Fitting a helical minibinder to a phycobilisome protein

The chemical problem at this site is that greasy and polar side chains share one helical surface. The target, a phycobilisome protein, presents phenylalanines, valines and a tryptophan among asparagines, arginines and acidic residues. A binder has to cover the former while compensating for any water it strips from the latter.

The target sequence is: MNRDDLIRSAGGLAQPQADAAEEFQQKMDALAAELNRQMLQRPDLERLIGPDNQEMMQDNSRNFCRFMSSQFRAYEPVALVETALWVFRAYRAHGFQITYWPAYLDTFAEISRAQLSGKAFGQIYPFLEWLILQIPALVAISDQELAQPLPEDLPHE

The starting minibinder, 71 residues long, is: MKPLELFLKALEIIRETKNPENVEEATKEIKELIEEFEKSLGDSEEEKKKFKEVKLQIEYLLSEFEYLYKK

The two are predicted to dock like this:
């Protein structure tokens, strides 16, 4: 699967209705706080995120929720894919393990199921499911960008 | 220029940044692009709403960009 295939696949996701997007926006700070609380309680957290990255993870949970809330209000598949590819590269460069993503996204999906209305969860879950299902492709493509001889704008050559 | 194009330009500047000493210059360039785009907006509330969402998405990219190069 290549970058164009990811964008085409993301194009199949439907923008949530306005009331579902508004509910997510109103609840997103609580969702991010619960995600951080549960992730911080994991006995394996330091293995997943590397040393000294707890504040980065916590800030990124809030930023992730803000980004997803924005996508739910004005969905752009290209922006979703390109952001995911860049974030996967950035986190790998900073010491996050590949197995972080399924642990994190599964935890967020469970929290969202418990705290969102059935309607809102039904409309936002396809995005979370898409991210989870595409982890192997996101890793593979982002790792190729790190390994390729590229302009000096990358952290590694 | 469309809001998606603003997003992709911001991402390109981030990807082309060569080392940590250029992070502040790249961030400034991106903020200038956002300001220039905002000045070119018409009166449409839909365009203003779309711009606000793209700006939030770029701010997410900038926060991750800073973590990549800063401690």
């Amino acid at each position: 699967m290549n970058r164009d295939d990811l964008i085409r696949s993301a194009g199949g996701l439907a923008q949530p209705q306005a009331d579902a997007a508004e509910e997510f926006q109103q609840k997103m700070d609580a969702l991010a706080a619960e995600l951080n609380r549960q992730m911080l309680q994991r006995p394996d957290l330091e293995r997943l995120i590397g040393p000294d990255n707890q504040e980065m993870m916590q800030d990124n949970s809030r930023n992730f929720c803000r980004f997803m809330s924005s996508q739910f209000r004005a969905y752009e598949p290209v922006a979703l894919v390109e952001t995911a590819l860049w974030v996967f590269r950035a986190y790998r460069a900073h010491g996050f393990q590949i197995t972080y993503w399924p642990a994190y996204l599964d935890t967020f999906a469970e929290i969202s199921r418990a705290q969102l209305s059935g309607k809102a969860f039904g409309q936002i879950y396809p995005f979370l499911e898409w991210l989870i299902l595409q982890i192997p492709a996101l890793v593979a493509i982002s790792d190729q960008e790190l390994a390729q001889p590229l302009p000096e704008d990358l952290p590694h050559e | 220029m469309k809001p998606l194009e603003l997003f992709l330009k911001a991402l390109e500047i981030i990807r082309e940044t060569k080392n940590p000493e250029n992070v502040e210059e790249a961030t400034k360039e991106i903020k200038e692009l956002i300001e220039e785009f905002e000045k070119s907006l018409g009166d449409s509330e839909e365009e203003k709403k779309k711009f606000k969402e793209v700006k939030l998405q770029i701010e997410y990219l900038l926060s991750e960009f800073e973590y990549l190069y800063k401690k």

All structures and outcomes here come from computation, and none has been confirmed by experiment. The binder meets the target through helices 1 and 3. Mutations are always in the binder, and each variant is compared with the parent sequence, meaning the best design up to that point.

Leu4 to Ala, in helix 1, is strongly disfavored by the calculation. Leucine rests against target Val78, whereas alanine only grazes target Glu76. A methyl group is probably too short to preserve this hydrophobic contact, and Leu4 stays.

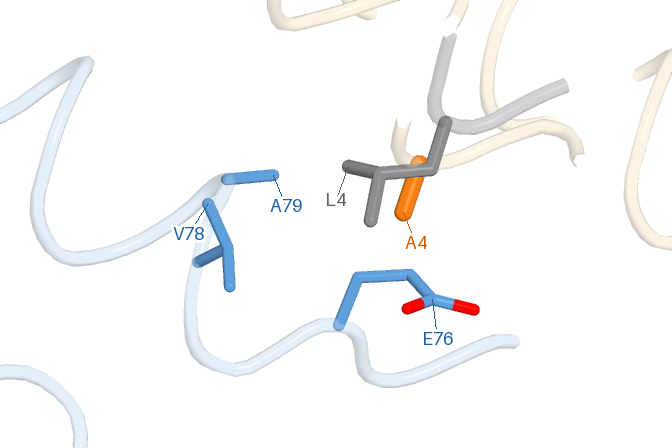
Leu4 to Ala beside target Glu76, Val78 and Ala79, with the old side chain gray, the new one orange and target residues blue. Dashes in these pictures mark polar contacts in a single prediction; the text counts only contacts that most of the models share.

Leu11 to Val in helix 1, with Thr17 to Glu in a loop, is disfavored. Leucine spans target Glu82 and Trp86, but valine reaches only Glu82. Position 17 has no lasting target contact either way, so the shorter reach at 11 is the likelier cause, though the two are not separated.

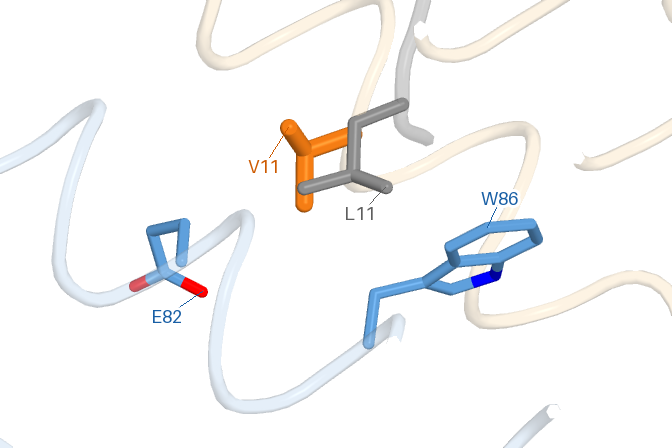
Leu11 to Val, with target Glu82 and Trp86.

Ser63 to Leu, in helix 3, is neutral in the calculation. A hydrogen bond to target Asn63 gives way to packing against the same residue. Elsewhere, binder Glu64 gains target Val87 while binder Leu8 loses target Val78. The exchanges may simply cancel, and serine is retained.

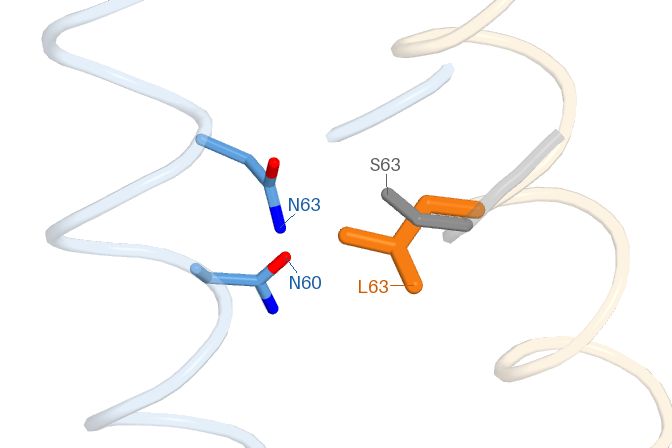
Ser63 to Leu, near target Asn60 and Asn63.

Gln57 to Met in helix 3, with Lys70 to Arg in the terminal loop, is strongly favored. Glutamine lies against target Phe67 and hydrogen bonds to target Ser70 and Gln71. Methionine gives up those bonds but packs against the same residues, and binder Phe7 now reaches target Phe67 too. A flexible nonpolar chain plausibly suits that aromatic neighbor better than an amide does. Position 70 makes no stable contact in either form, though a contribution cannot be excluded. Both mutations enter the parent sequence.

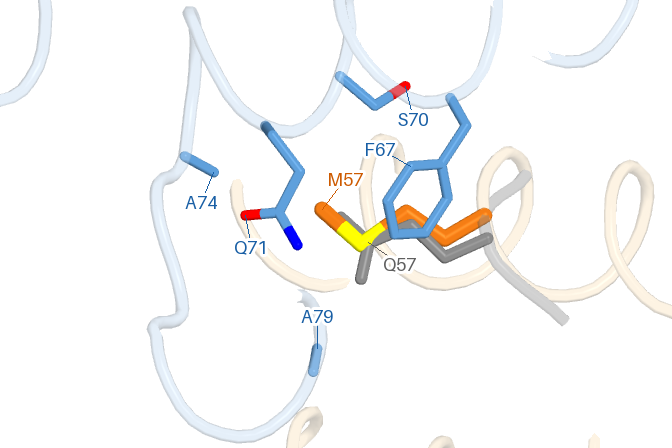
Gln57 to Met among target Phe67, Ser70, Gln71, Ala74 and Ala79.

The calculation disfavors Ile14 to Leu combined with Leu68 to Pro. In helix 1, either residue at 14 touches target Trp86. In helix 3, Leu68 contacts target Met56, Ala90 and His94, with a backbone hydrogen bond to His94, while proline keeps only the His94 packing. Proline also lacks the amide hydrogen that a helix relies on, making it the natural suspect.

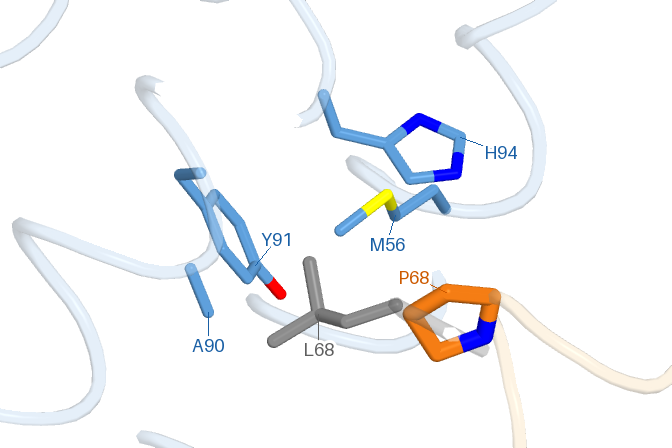
Leu68 to Pro, with target Met56, Ala90, Tyr91 and His94.

Leu61 to Ile and Tyr69 to Leu, both in helix 3, make little difference and are not kept. Isoleucine preserves leucine's contacts with target Thr83 and Trp86, suggesting that either isomer fits. Leu69 brushes target His94, where tyrosine has no regular partner, and binder Phe7 loses target Phe67.

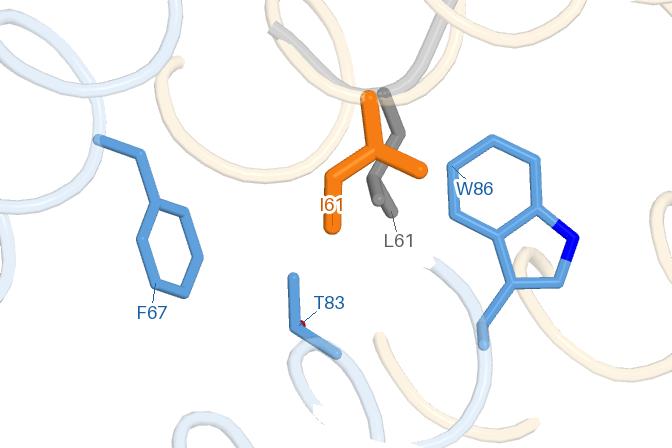
Leu61 to Ile beside target Phe67, Thr83 and Trp86.

Tyr67 to Ile, alone in helix 3, is favored by the calculation. Both side chains lie against target Met56 and Asp59, so the ring appears dispensable. The gains show up elsewhere: binder Arg70 forms a salt bridge to target Glu55, and binder Leu8 and Lys50 pack against target Glu82 and Glu76, respectively. The smaller residue may let the binder settle more closely. Ile67 joins the parent sequence.

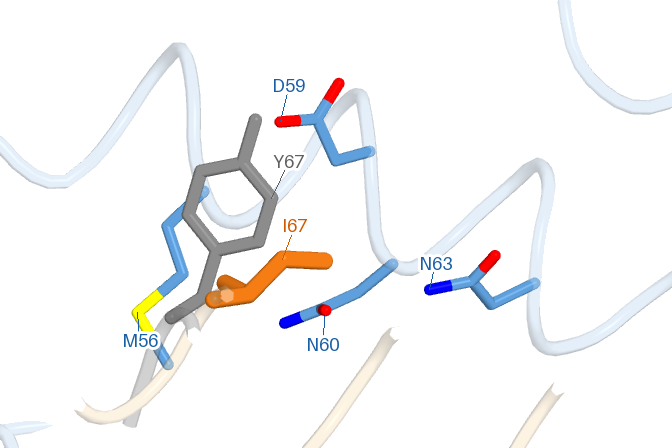
Tyr67 to Ile, with target Met56, Asp59, Asn60 and Asn63.

Leu4 to Met with Tyr69 to Phe is strongly disfavored. Methionine retains target Glu76 and Val78 and adds Ala79, while position 69 stays off the interface, so the local contacts do not explain the result. Binder Arg70 does lose its salt bridges to target Glu55 and Asp59, but that cannot be assigned to either mutation.

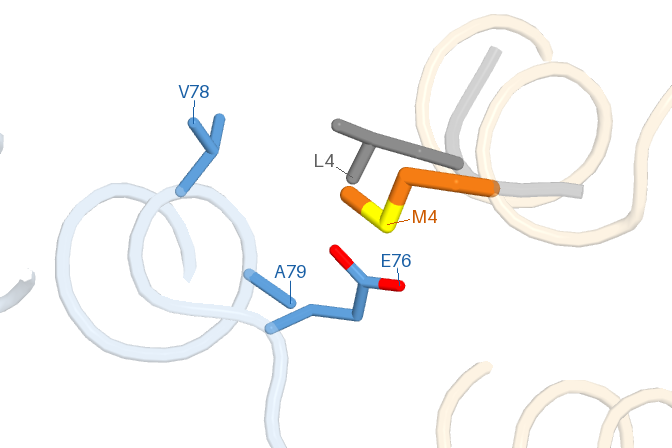
Leu4 to Met near target Glu76, Val78 and Ala79.

A variant combining Arg15 to Tyr, Glu53 to Tyr and Leu68 to Tyr is strongly disfavored by the calculation. Tyr15, in helix 1, removes a positive charge near target Arg3, and Tyr68 trades target Met56 for Ala93. Tyr53, in helix 3, keeps its packing but forfeits glutamate's salt bridge to target Arg73 and hydrogen bond to target Ser70. Binder Arg70 also loses target Glu55. These polar losses are a plausible cause, although no mutation is isolated.

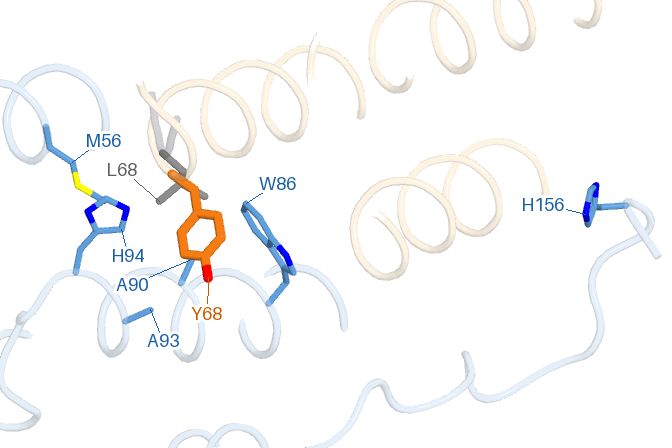
Leu68 to Tyr among target Met56, Trp86, Ala90, Ala93 and His94.

Leu56 to Ile, Glu64 to Ala and Leu68 to Tyr, all in helix 3, are favored together. The binder shifts on the target. Ile56 packs against target Arg66 and Ser70, where leucine hardly reaches the surface. Ala64 gives up glutamate's hydrogen bonds to target Asn63 and Tyr91 and sits against Trp86 and Val87. Tyr68 leaves target Met56 and His94, keeps Trp86 and Ala90, and adds Arg89, Ala93 and Leu146, while binder Leu4 and Leu8 release target Val78.

One reading is that a small, uncharged residue at 64 permits a seating that suits the tyrosine. Since Tyr68 also occurs in the previous variant, the accompanying mutations evidently matter. All three are carried forward.

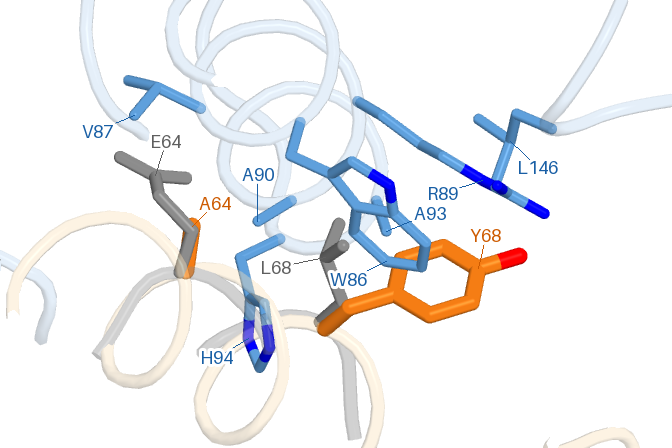
Leu68 to Tyr and Glu64 to Ala, with the old binder overlaid on the new pose, near target Trp86, Val87, Arg89, Ala90, Ala93 and Leu146.

The calculation disfavors the combination of Arg15 to Lys, Glu59 to Gln and Leu61 to Phe. Lysine preserves the salt bridge to target Glu82. In helix 3, however, neutral Gln59 loses the bridge to target Arg66, and Phe61 exchanges target Thr83 for Glu82 while keeping Trp86. The missing charge or the bulkier ring could be responsible.

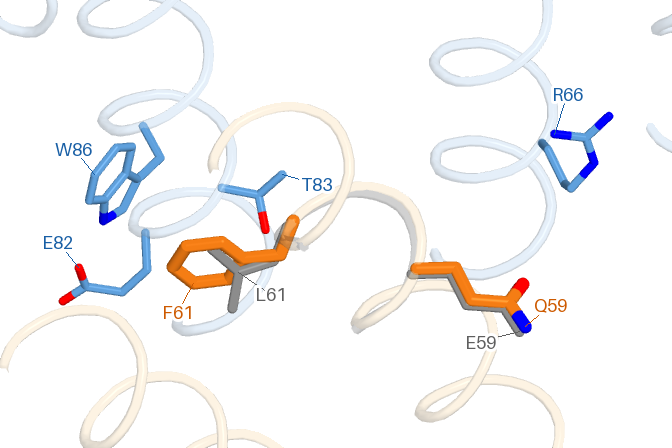
Leu61 to Phe and Glu59 to Gln, with target Arg66, Glu82, Thr83 and Trp86.

Leu11 to Thr with Tyr68 to Phe is strongly disfavored. The short, polar threonine loses leucine's contact with target Glu82. Phenylalanine leaves target Trp86, Arg89, Ala93 and Leu146 for Met56, Tyr91 and His94, keeping Ala90. The hydroxyl may help position the ring, but both helices change their contacts, so the blame cannot be divided.

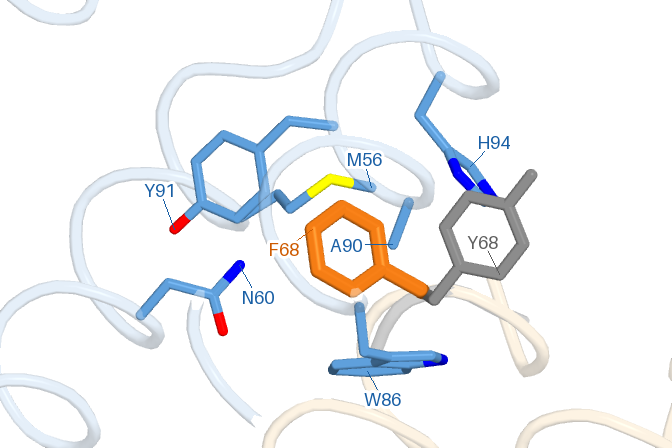
Tyr68 to Phe, with the old binder overlaid on the new pose, near target Met56, Trp86, Ala90, Tyr91 and His94.

Met57 to His with Ala64 to Glu is strongly disfavored by the calculation. Histidine hydrogen bonds to target Gln71 but loses methionine's packing across target Phe67, Ser70, Gln71 and Glu76. The pose moves, and the restored glutamate only skims its neighbors without recovering its earlier hydrogen bonds. Polar groups seem a poor exchange for packing in this pair.

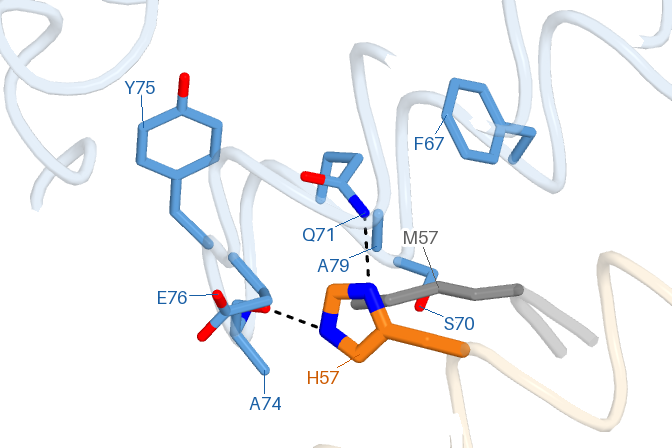
Met57 to His beside target Phe67, Ser70, Gln71 and Glu76.

Ser63 to Asn is neither favored nor disfavored. In the current pose, both side chains make only glancing contact with target Asn63. Together with the leucine variant, this suggests a tolerant position, and the parent sequence keeps serine.

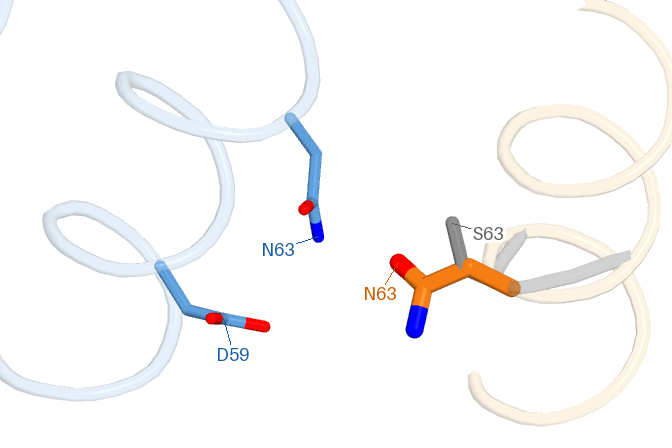
Binder Ser63 to Asn, with target Asp59 and Asn63.

Leu11 to Ile, Glu16 to Ser and Lys49 to Arg come out about level with the parent sequence. Isoleucine maintains the packing against target Glu82, and position 16 in helix 1 has no persistent partner. In helix 3, Arg49 turns a faint contact with target Arg73 into a hydrogen bond to its backbone, without evident net benefit. None is kept.

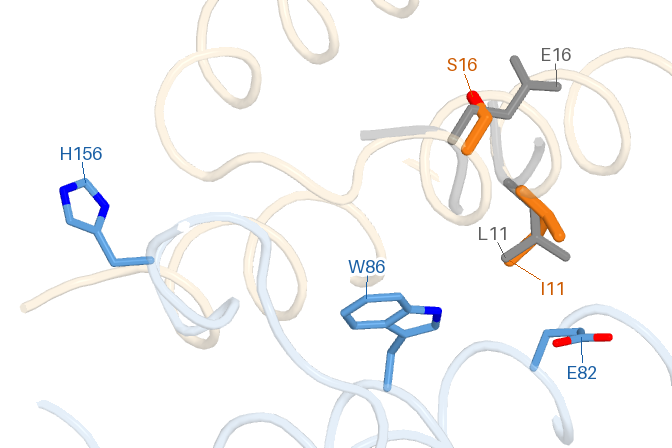
Leu11 to Ile and Glu16 to Ser, with target Glu82, Trp86 and His156.

The calculation is indifferent to Ile14 to Val, Thr27 to Val and Ala64 to Asn together. Val14 still touches target Trp86, and position 27 in helix 2 stays out of contact. Asn64 preserves alanine's packing against target Trp86 and Val87, although binder Leu61 loses target Thr83. A modest neutral residue apparently fits at 64, but the parent sequence stands.

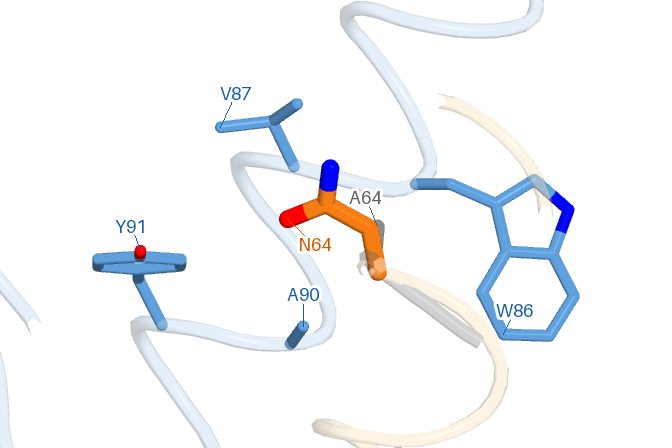
Ala64 to Asn among target Trp86, Val87, Ala90 and Tyr91.

Ala64 to Arg, on its own, is disfavored. Arginine keeps alanine's contacts and adds a salt bridge to target Asp59, a hydrogen bond to Tyr91 and packing against Asn60 and Tyr91. Yet binder Phe7, Met57 and Ile67 lose target Glu82, Glu76 and Ala90, respectively. Accommodating the long side chain probably costs more across the interface than it gains locally.

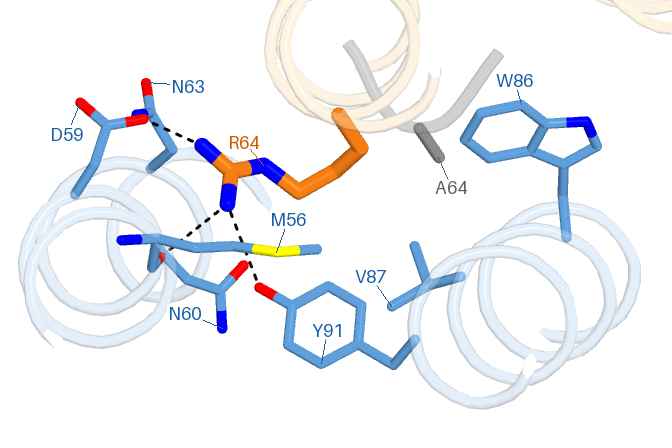
Ala64 to Arg, with target Asp59, Asn60, Trp86, Val87 and Tyr91.

Arg15 to Tyr with Glu53 to Asp is neutral in the calculation and is not kept. Tyrosine gives up the salt bridge to target Glu82 but replaces a like-charge encounter with target Arg3 by a hydrogen bond, and also contacts target Trp86 and Leu150. Aspartate retains the bridge to target Arg73. That fits the idea that losing the acid at 53 hurts the earlier triple-tyrosine variant, though the parent sequences differ.

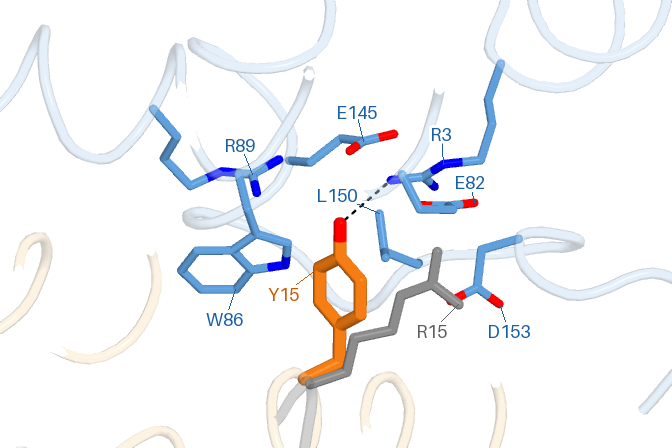
Arg15 to Tyr near target Arg3, Glu82, Trp86 and Leu150.

The best design overall carries Leu56 to Ile, Gln57 to Met, Glu64 to Ala, Tyr67 to Ile, Leu68 to Tyr and Lys70 to Arg. It is strongly favored over the start, and its interface is predicted with confidence.

Its sequence is: MKPLELFLKALEIIRETKNPENVEEATKEIKELIEEFEKSLGDSEEEKKKFKEVKIMIEYLLSAFEIYYRK

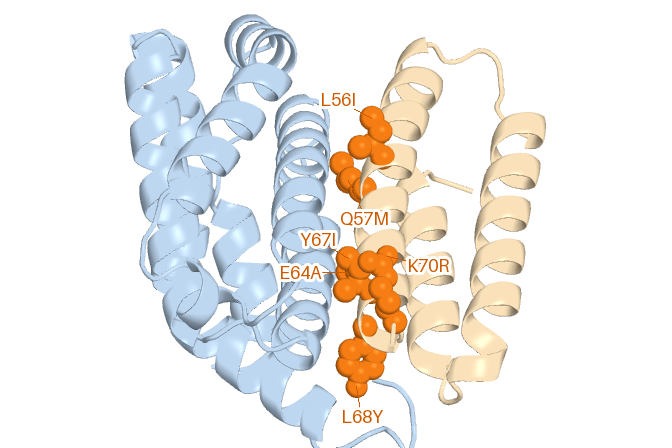
The whole final complex, with the target pale blue, the binder pale orange and side chains that differ from the start as orange spheres.

For this target, the predictions favor a largely nonpolar face on binder helix 3. That means a flexible hydrophobic residue at 57 against target Phe67, leucine or isoleucine at 61, a small uncharged residue at 64 beside target Trp86 and Val87, and isoleucine over tyrosine at 67. In that setting, Tyr68 extends the packing to target Ala93 and Leu146. Binder Tyr60 sits centrally but is never varied. On helix 1, the calculation prefers leucine at 4 and accepts leucine or isoleucine at 11.

Around this core, the favored designs keep complementary charges, with binder Lys50 facing target Glu76, an acid at 53 facing target Arg73, and binder Glu59 facing target Arg66. The clearest things to avoid are alanine at 4 and arginine at 64, each tested alone. Combined mutations also argue against short residues at 11, histidine at 57, proline or phenylalanine at 68, and removing the acids at 53 or 59. Added local contacts need not improve predicted binding when they displace packing elsewhere.